Substitutions in an antibody Fv against the toxin CcdB

The surface in question on CcdB, a bacterial toxin from Pseudomonadota, is made largely of loops, with parts of several strands and short stretches of helix. The binder is an antibody Fv with a heavy and a light chain. Every structure and outcome here is computed, by building models of the interface and scoring them, and nothing is measured.

Target: MNRFDVVRNGDSASQRRVPYLLIVQSELLADFPTHVVVPLIRQKGVGSTPASLLNPRFDIENETLVMFTQQLAGLPKRYLGKLVCNLEAQRNTIVRALDFLFDGI

Starting Fv: VH: EVKLVESGGGLVAPGGSLKLSCAASGFSFDTPYMSWVRQTPEKRLEWVAYILVLLGIKYYPDTVKGRFTISRDNAKNTLYLQMSSLKSEDTAIYYCIRANLFSAYWGQGTTLTVSS VL: DVLMTQTPLSLPVSLGDQASISCRSSQTLQNGLGIILLEWYLQKPGQSPKLLIYRASHRFSGVPDRFSGSGSGTDFTLKISRVEAEDLGVYYCFQGFYEQHTFGGGTKLEIK

Predicted starting complex, target first:
């Protein structure tokens, strides 16, 4: 698993609501049993959440997904499905969203 | 403002069951997890369950696994802890917590006493 | 499970003293992003615990600047530069880095 990989959500109970997970933990030699991820949710599922620096959008498999940064979480590897793509080209947008979350709003 | 109000504590015989509730208000739905933590009479803090809010994934320590179930009703903005097969060592003040990487808000607690 | 060892267990002080509380974890609480998932709480008598410090070194909203947190890896410290009466109570460290969340045993800050 590489940083900024987009993987399918491996949890069948939440896949419809959260189709993808974005990996935000850097790839180190240490073997952690959990990964830091951010849910990618469908644009329709965000309701009144404003498009913002905190919640950037990405096109994944011809669908607009919202990085729901507020729901950043550690997940065991078993919840990480197949690799879909990598968002390294969008790293500045992702890092700015994480920085915005970390600085406290 | 974030407010968390626990309820449902009381006196229960060993082997009994009880369901705790935590009504949450004053917060948007984007918190990453909610948790139950208990404080024993010896003042130790012990985590007993957490749930990832969006994903619905639940975690428990071995001491309560199989006996306690955390759940959440999104429509009512309420967190639950269903407890069964209660033991004297489950006697504690139970706190509801709403948290992310940058904040944690605790309720005032509800007391469970397990005694014959 | 990750053991969280706090020292001292009791810290008697006079008002205005500097106080220092240590928390040591049996495993690193720092990921490859440099994110440290170590928190400090204060529980005053008759109250629930309140967050003071998150991510080892960041003061939570409303926490006075006389509180400071430091450390990385496995060794963490909470300092109070000038103890006030409102600072008395029990301090706990907490890790949420691993699936199994754990607290330290507590440090009671009390008047000599």
């Amino acid at each position: 698993m590489n940083r900024f990989d987009v993987v399918r959500n491996g949890d069948s109970a939440s896949q419809r609501r959260v189709p993808y997970l974005l990996i935000v933990q850097s790839e180190l030699l240490a073997d952690f049993p959990t990964h830091v991820v951010v849910p990618l949710i469908r644009q329709k599922g965000v309701g009144s959440t404003p498009a913002s620096l905190l919640n950037p959008r990405f096109d994944i498999e011809n669908e607009t997904l919202v990085m729901f940064t507020q729901q950043l979480a550690g997940l065991p590897k078993r919840y990480l499905g197949k690799l879909v793509c990598n968002l390294e080209a969008q790293r500045n947008t992702i890092v700015r969203a994480l920085d915005f979350l970390f600085d406290g709003i | 403002e974030v407010k968390l109000v626990e309820s449902g504590g009381g006196l229960v015989a060993p082997g009994g069951s009880l369901k705790l509730s935590c009504a949450a208000s004053g917060f948007s739905f984007d918190t990453p997890y909610m948790s139950w933590v208990r404080q024993t009479p010896e003042k130790r803090l012990e985590w007993v369950a957490y749930i990832l809010v969006l994903l619905g994934i639940k975690y428990y320590p071995d001491t309560v696994k199989g006996r306690f179930t955390i759940s959440r009703d999104n429509a009512k903005n309420t967190l639950y802890l269903q407890m069964s097969s209660l033991k004297s060592e489950d006697t504690a003040i139970y706190y509801c917590i709403r948290a992310n990487l940058f904040s944690a808000y605790w309720g005032q607690g509800t007391t469970l006493t397990v005694s014959s | 499970d990750v053991l969280m060892t706090q020292t001292p267990l009791s810290l008697p002080v006079s008002l205005g003293d500097q106080a220092s509380i240590s928390c040591r974890s049996s495993q690193t609480l720092q990921n490859g992003l440099g994110i440290i998932l170590l928190e400090w709480y204060l529980q005053k008598p008759g109250q629930s615990p309140k967050l003071l410090i998150y991510r080892a070194s960041h003061r939570f909203s409303g926490v006075p600047d006389r509180f400071s947190g430091s450390g990385s890896g496995t060794d963490f410290t909470l300092k109070i530069s000038r103890v006030e009466a409102e600072d008395l109570g029990v301090y706990y460290c907490f890790q949420g880095f691993y699936e199994q969340h754990t607290f330290g045993g507590g440090t009671k800050l009390e008047i000599k």

Numbering runs sequentially along each chain and follows no antibody scheme. Each step is compared with the parent, the best design so far. The starting Fv has no reliably modelled position on the target.

The first step is heavy p.Leu55Ile, in CDR-H2, and computed binding goes down. Isoleucine keeps the hydrocarbon bulk but moves the branch next to the backbone. Neither version settles into a dependable pose, so no contact can explain the drop.

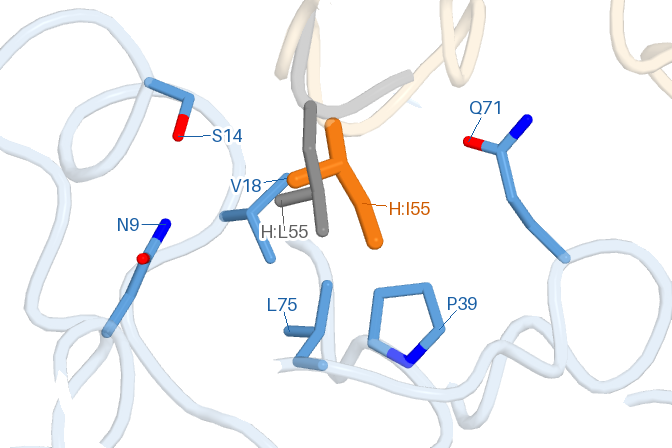
Heavy p.Leu55Ile near target Ser14, Val18 and Leu75, with the old side chain gray, the new one orange and target residues blue. Dashes in these pictures mark polar contacts in a single prediction; the discussion ignores those that don't recur across predictions.

With heavy p.Pro32Gln, in CDR-H1, computed binding goes down as well. A rigid ring gives way to a long, flexible amide, but the placement of the Fv stays uncertain and the cause is unclear. The starting design remains the parent.

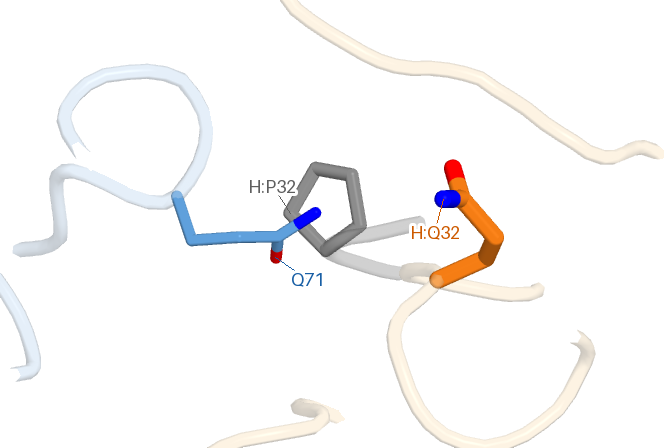
Heavy p.Pro32Gln beside target Gln71, with the old binder laid onto the new pose.

Heavy p.Tyr59Arg, in CDR-H2, also sends computed binding down. It trades an aromatic ring for a positive charge, again without a trustworthy pose on either side of the comparison. Tyrosine stays.

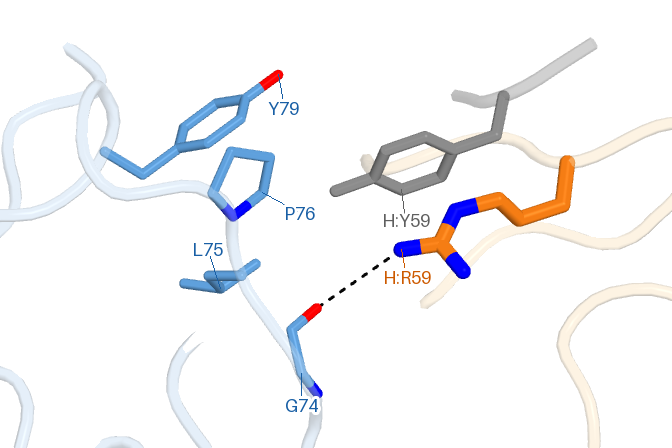
Heavy p.Tyr59Arg with target Gly74, Leu75, Pro76 and Tyr79.

Back in CDR-H1, the next step is heavy p.Pro32Asn, and computed binding goes up sharply. The Fv now has a well-defined pose, in which heavy Asn32 hydrogen bonds to the backbone of target Gln70. Glutamine also removes the proline and offers an amide, yet does not help, which suggests that the shorter reach of asparagine is what suits this spot. This variant becomes the parent.

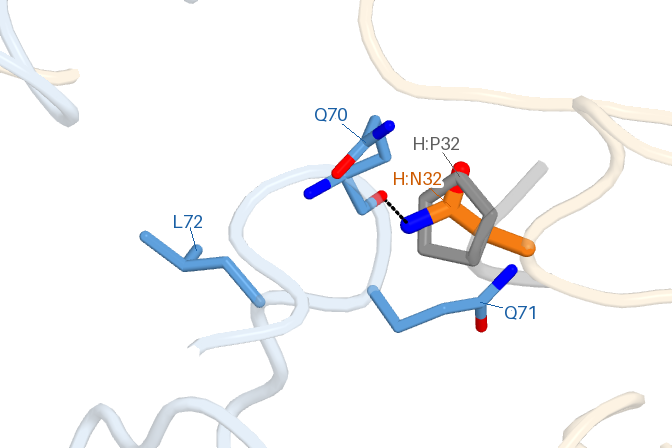
Heavy p.Pro32Asn with target Gln70, Gln71 and Leu72.

Heavy p.Ile57Asp, in CDR-H2, is then paired with light p.Tyr98Glu, in CDR-L3. Computed binding goes down steeply. In the parent, heavy Ile57 rests against target Asp11 and Tyr79, and light Tyr98 against target Leu29. With carboxylates at both positions the model no longer places the Fv reliably. This step alone cannot divide the blame, and neither substitution is kept.

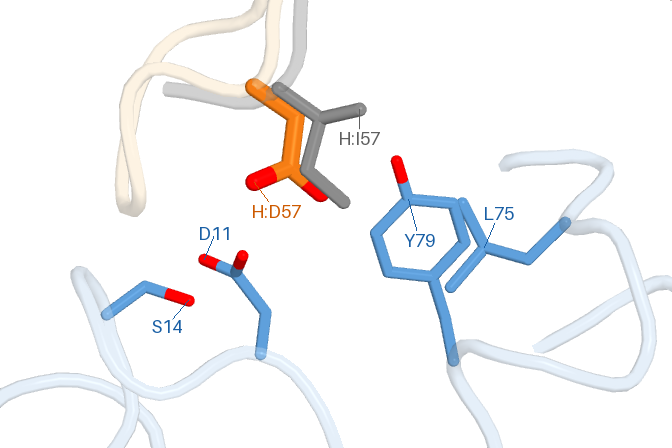
Heavy p.Ile57Asp in the double variant, laid onto the parent's pose, with target Asp11, Ser14, Leu75 and Tyr79.

Taken alone, heavy p.Ile57Asp again drives computed binding far down. The pose is lost here too, so this substitution is enough to do the damage, and the effect of light Glu98 remains unknown. Aspartate probably suffers twice, giving up nonpolar contact with target Tyr79 and bringing a negative charge close to target Asp11.

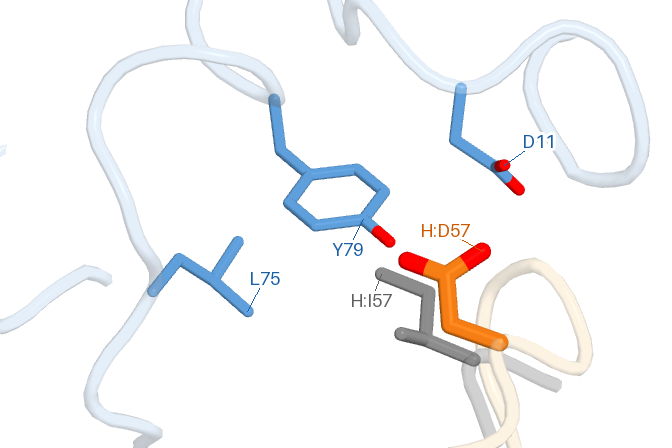
Heavy p.Ile57Asp alone, laid onto the parent's pose, with target Asp11, Leu75 and Tyr79.

One position earlier in the loop, heavy p.Gly56Asp makes computed binding go up. The glycine has no consistent contact, whereas the aspartate just brushes target Ala13 and Arg17. Attraction to the arginine is plausible, though no salt bridge is modelled. Neighboring binder positions can evidently face very different surroundings. Heavy Asp56 is carried forward.

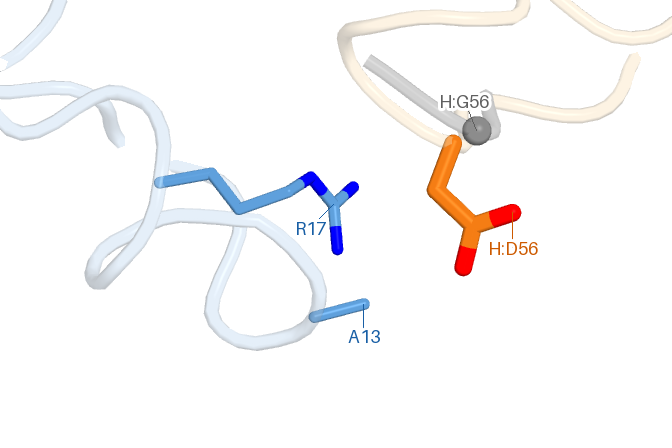
Heavy p.Gly56Asp with target Ala13 and Arg17.

In CDR-H3 the substitution is heavy p.Leu101Ile, and computed binding goes down by a wide margin. The leucine lies against target Phe102, while the isoleucine meets both that ring and target Leu101. The contacts therefore do not explain the loss, although branching next to the backbone may suit the loop poorly. The parent keeps leucine.

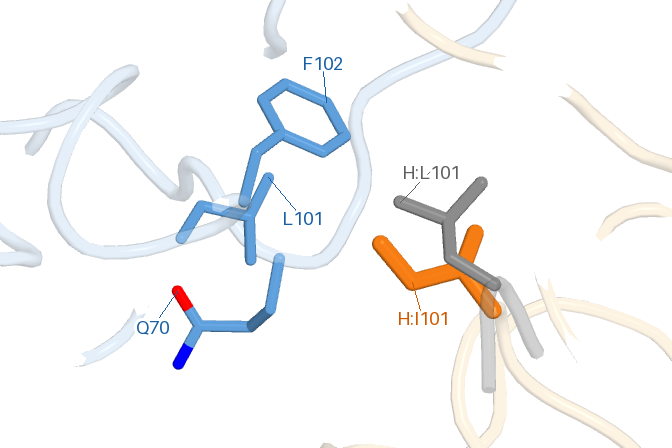
Heavy p.Leu101Ile with target Gln70, Leu101 and Phe102.

Computed binding also goes down heavily with light p.Arg55Ile, in CDR-L2. Both side chains touch target Phe102, so the contact survives. Arginine can lay its long chain and flat, charged end against an aromatic ring, and a short branched residue may be a poor replacement for that. Light Arg55 is retained.

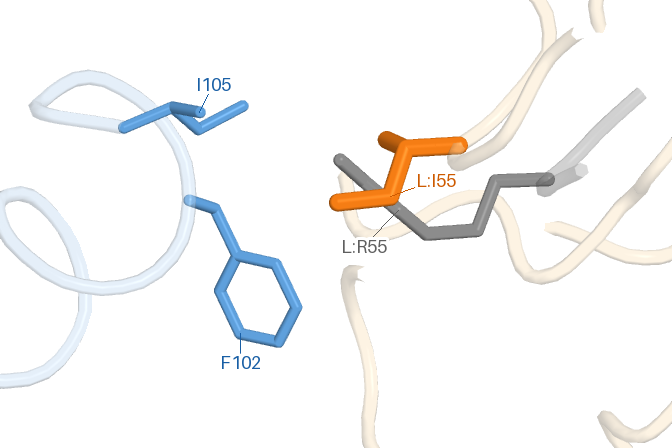
Light p.Arg55Ile with target Phe102 and Ile105.

The following step combines heavy p.Leu55Thr with light p.Thr28Val, in CDR-L1, and computed binding goes a long way down. In the parent, heavy Leu55 nestles against target Val18 and Leu75 while its backbone hydrogen bonds to target Ser14, and light Thr28 touches target Phe32. The variant has no dependable pose. A leucine preference would fit both this result and the earlier isoleucine, since both replacements branch next to the backbone, but the light substitution may contribute. Both are dropped.

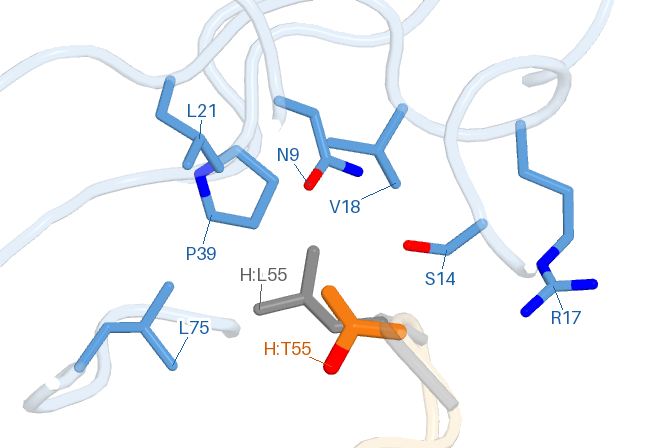
Heavy p.Leu55Thr among target residues including Ser14, Val18, Leu21 and Leu75.

With heavy p.Tyr59Trp, computed binding goes down strongly. The tyrosine only grazes target Leu75, Pro76, Arg78 and Tyr79, and the tryptophan makes firmer contact with all but the arginine. Closer contact thus comes with a poorer prediction, for reasons the contacts do not reveal. Tyrosine, now favored over both arginine and tryptophan, stays in the parent.

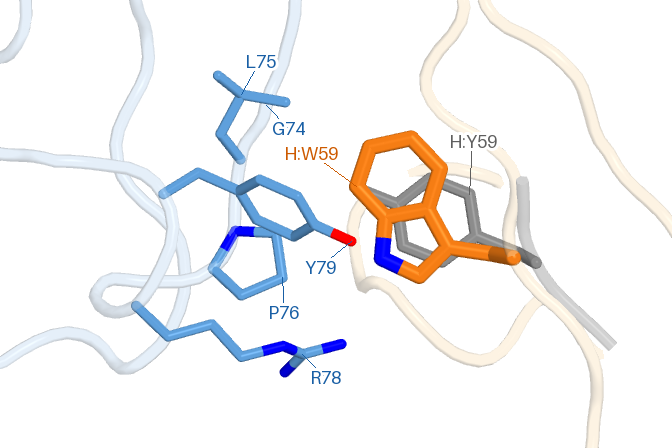
Heavy p.Tyr59Trp with target Leu75, Pro76, Arg78 and Tyr79.

Heavy p.Phe29Ser, in CDR-H1, sends computed binding up. Old and new side chains alike make only glancing contact with target Gln71. The visible gains lie elsewhere, as heavy Asp56 settles against target Ala13 and light Leu33 against target Val36. Removing the bulky ring may let the Fv seat itself a little differently. Heavy Ser29 joins the parent.

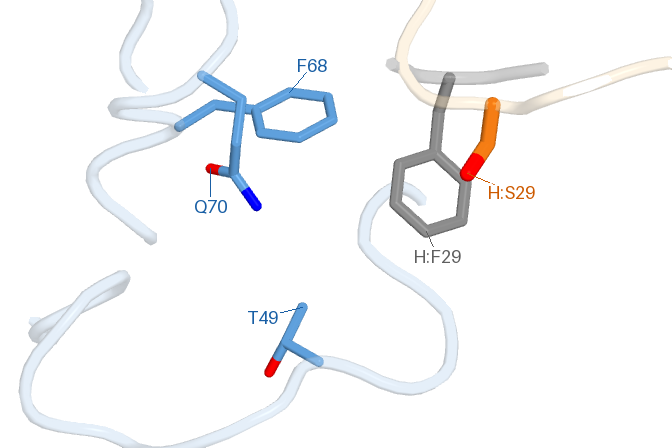
Heavy p.Phe29Ser with target Thr49, Phe68 and Gln70.

Next come light p.Gln30Ala, in CDR-L1, and light p.Phe97Ala, in CDR-L3, and together they make computed binding go up. Light Gln30 has no lasting contact, and its replacement skims target Phe32. Light Phe97 leans on target Leu29, whereas the alanine lightly touches target Phe32 and Thr34.

The surrounding interface shifts too. Light Gly32 exchanges a backbone hydrogen bond to target Glu27 for a backbone-to-backbone bond with target Ser26, and light Leu33 loses contact with target Gln25. Heavy Tyr59 now rests on target Pro76, and heavy Phe102 on target Phe102. Smaller side chains may allow this rearrangement, but neither alanine can be credited separately. Both are carried forward.

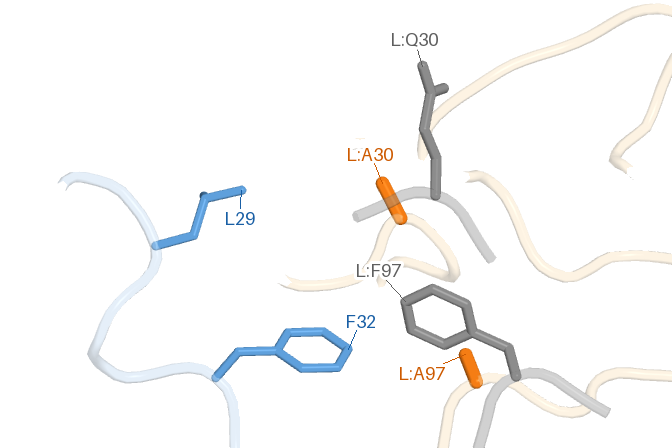
Light p.Gln30Ala and p.Phe97Ala with target Leu29 and Phe32.

Heavy p.Ser29Gly together with light p.Glu99Asp, in CDR-L3, leaves computed binding about level. In this parent the backbone of heavy Ser29 hydrogen bonds to target Gln71, and light Glu99 forms a salt bridge with target Arg78. Glycine makes no regular contact, and the shorter aspartate only brushes target Thr34 and Pro76.

Heavy Asp30 gains contact with target Gln70, but the light Gly32 bond to target Ser26 disappears, as do the contacts of heavy Tyr59 with target Tyr79 and light Tyr98 with target Phe32. The contacts do not explain why so many losses cost so little. The parent is unchanged.

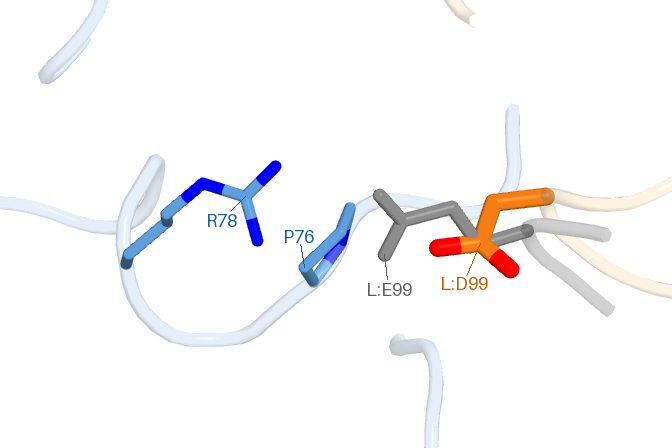
Light p.Glu99Asp with target Pro76 and Arg78.

With heavy p.Asp30Asn, in CDR-H1, computed binding is essentially unchanged. The aspartate has no stable partner, while the asparagine hydrogen bonds to target Gln71 and the backbone of target Gln70. Heavy Asn32 also gains a bond to the backbone of target Leu72. These new bonds may do little more than replace bonds to water, and the substitution is not kept.

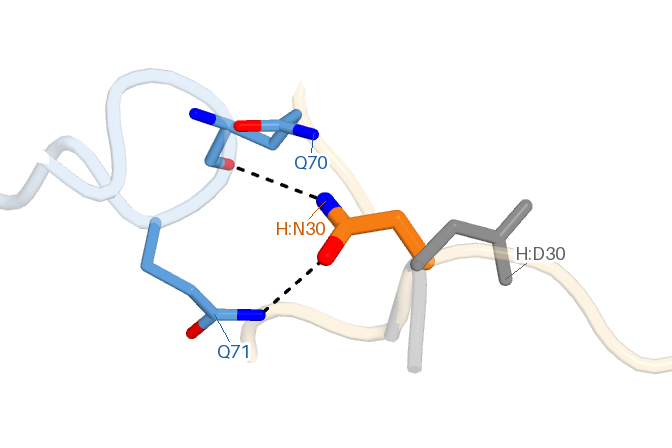
Heavy p.Asp30Asn with target Gln70 and Gln71.

The best design overall carries heavy p.Phe29Ser, p.Pro32Asn and p.Gly56Asp with light p.Gln30Ala and p.Phe97Ala. Its computed binding is far above that of the start, and its interface is modelled with confidence.

Final Fv: VH: EVKLVESGGGLVAPGGSLKLSCAASGFSSDTNYMSWVRQTPEKRLEWVAYILVLLDIKYYPDTVKGRFTISRDNAKNTLYLQMSSLKSEDTAIYYCIRANLFSAYWGQGTTLTVSS VL: DVLMTQTPLSLPVSLGDQASISCRSSQTLANGLGIILLEWYLQKPGQSPKLLIYRASHRFSGVPDRFSGSGSGTDFTLKISRVEAEDLGVYYCFQGAYEQHTFGGGTKLEIK

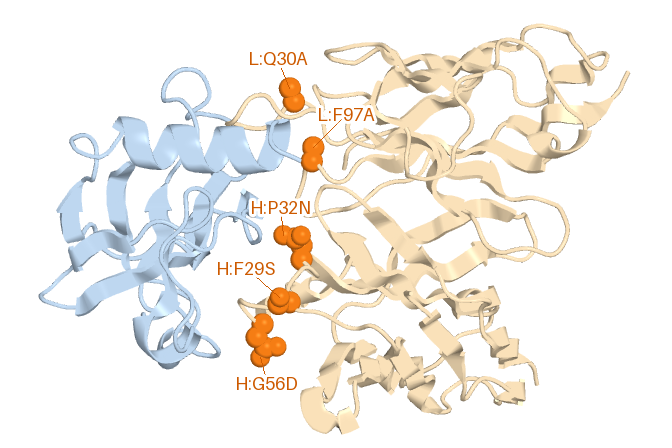
The whole final complex, with the target pale blue, the binder pale orange and the side chains that differ from the start as orange spheres.

For this target, the predictions favor a short amide at heavy 32, bonding to the backbone of target Gln70, with serine over phenylalanine at heavy 29. They favor a largely nonpolar CDR-H2, where heavy Leu54, Leu55, Ile57 and Tyr59 cover target Val18, Pro39, Phe68, Leu75, Pro76 and Tyr79, although position 54 is never varied. Aspartate suits heavy 56, near target Arg17. Around target Phe102, the models prefer heavy Leu101 and light Arg55, joined by heavy Phe102 and light Ile35. The paired alanines at light 30 and 97 are favored, with light Leu33 against target Val24 and Val36 and light Tyr98 against target Phe32 and Pro33. The salt bridge from light Glu99 to target Arg78 appears dispensable, at least alongside heavy Gly29.

The predictions argue against aspartate at heavy 57, glutamine at heavy 32, arginine or tryptophan at heavy 59, and isoleucine at heavy 55, heavy 101 or light 55. Across these steps, extra contacts alone do not raise computed binding, and the predictions appear to favor side chains whose length, shape and charge suit their particular spot.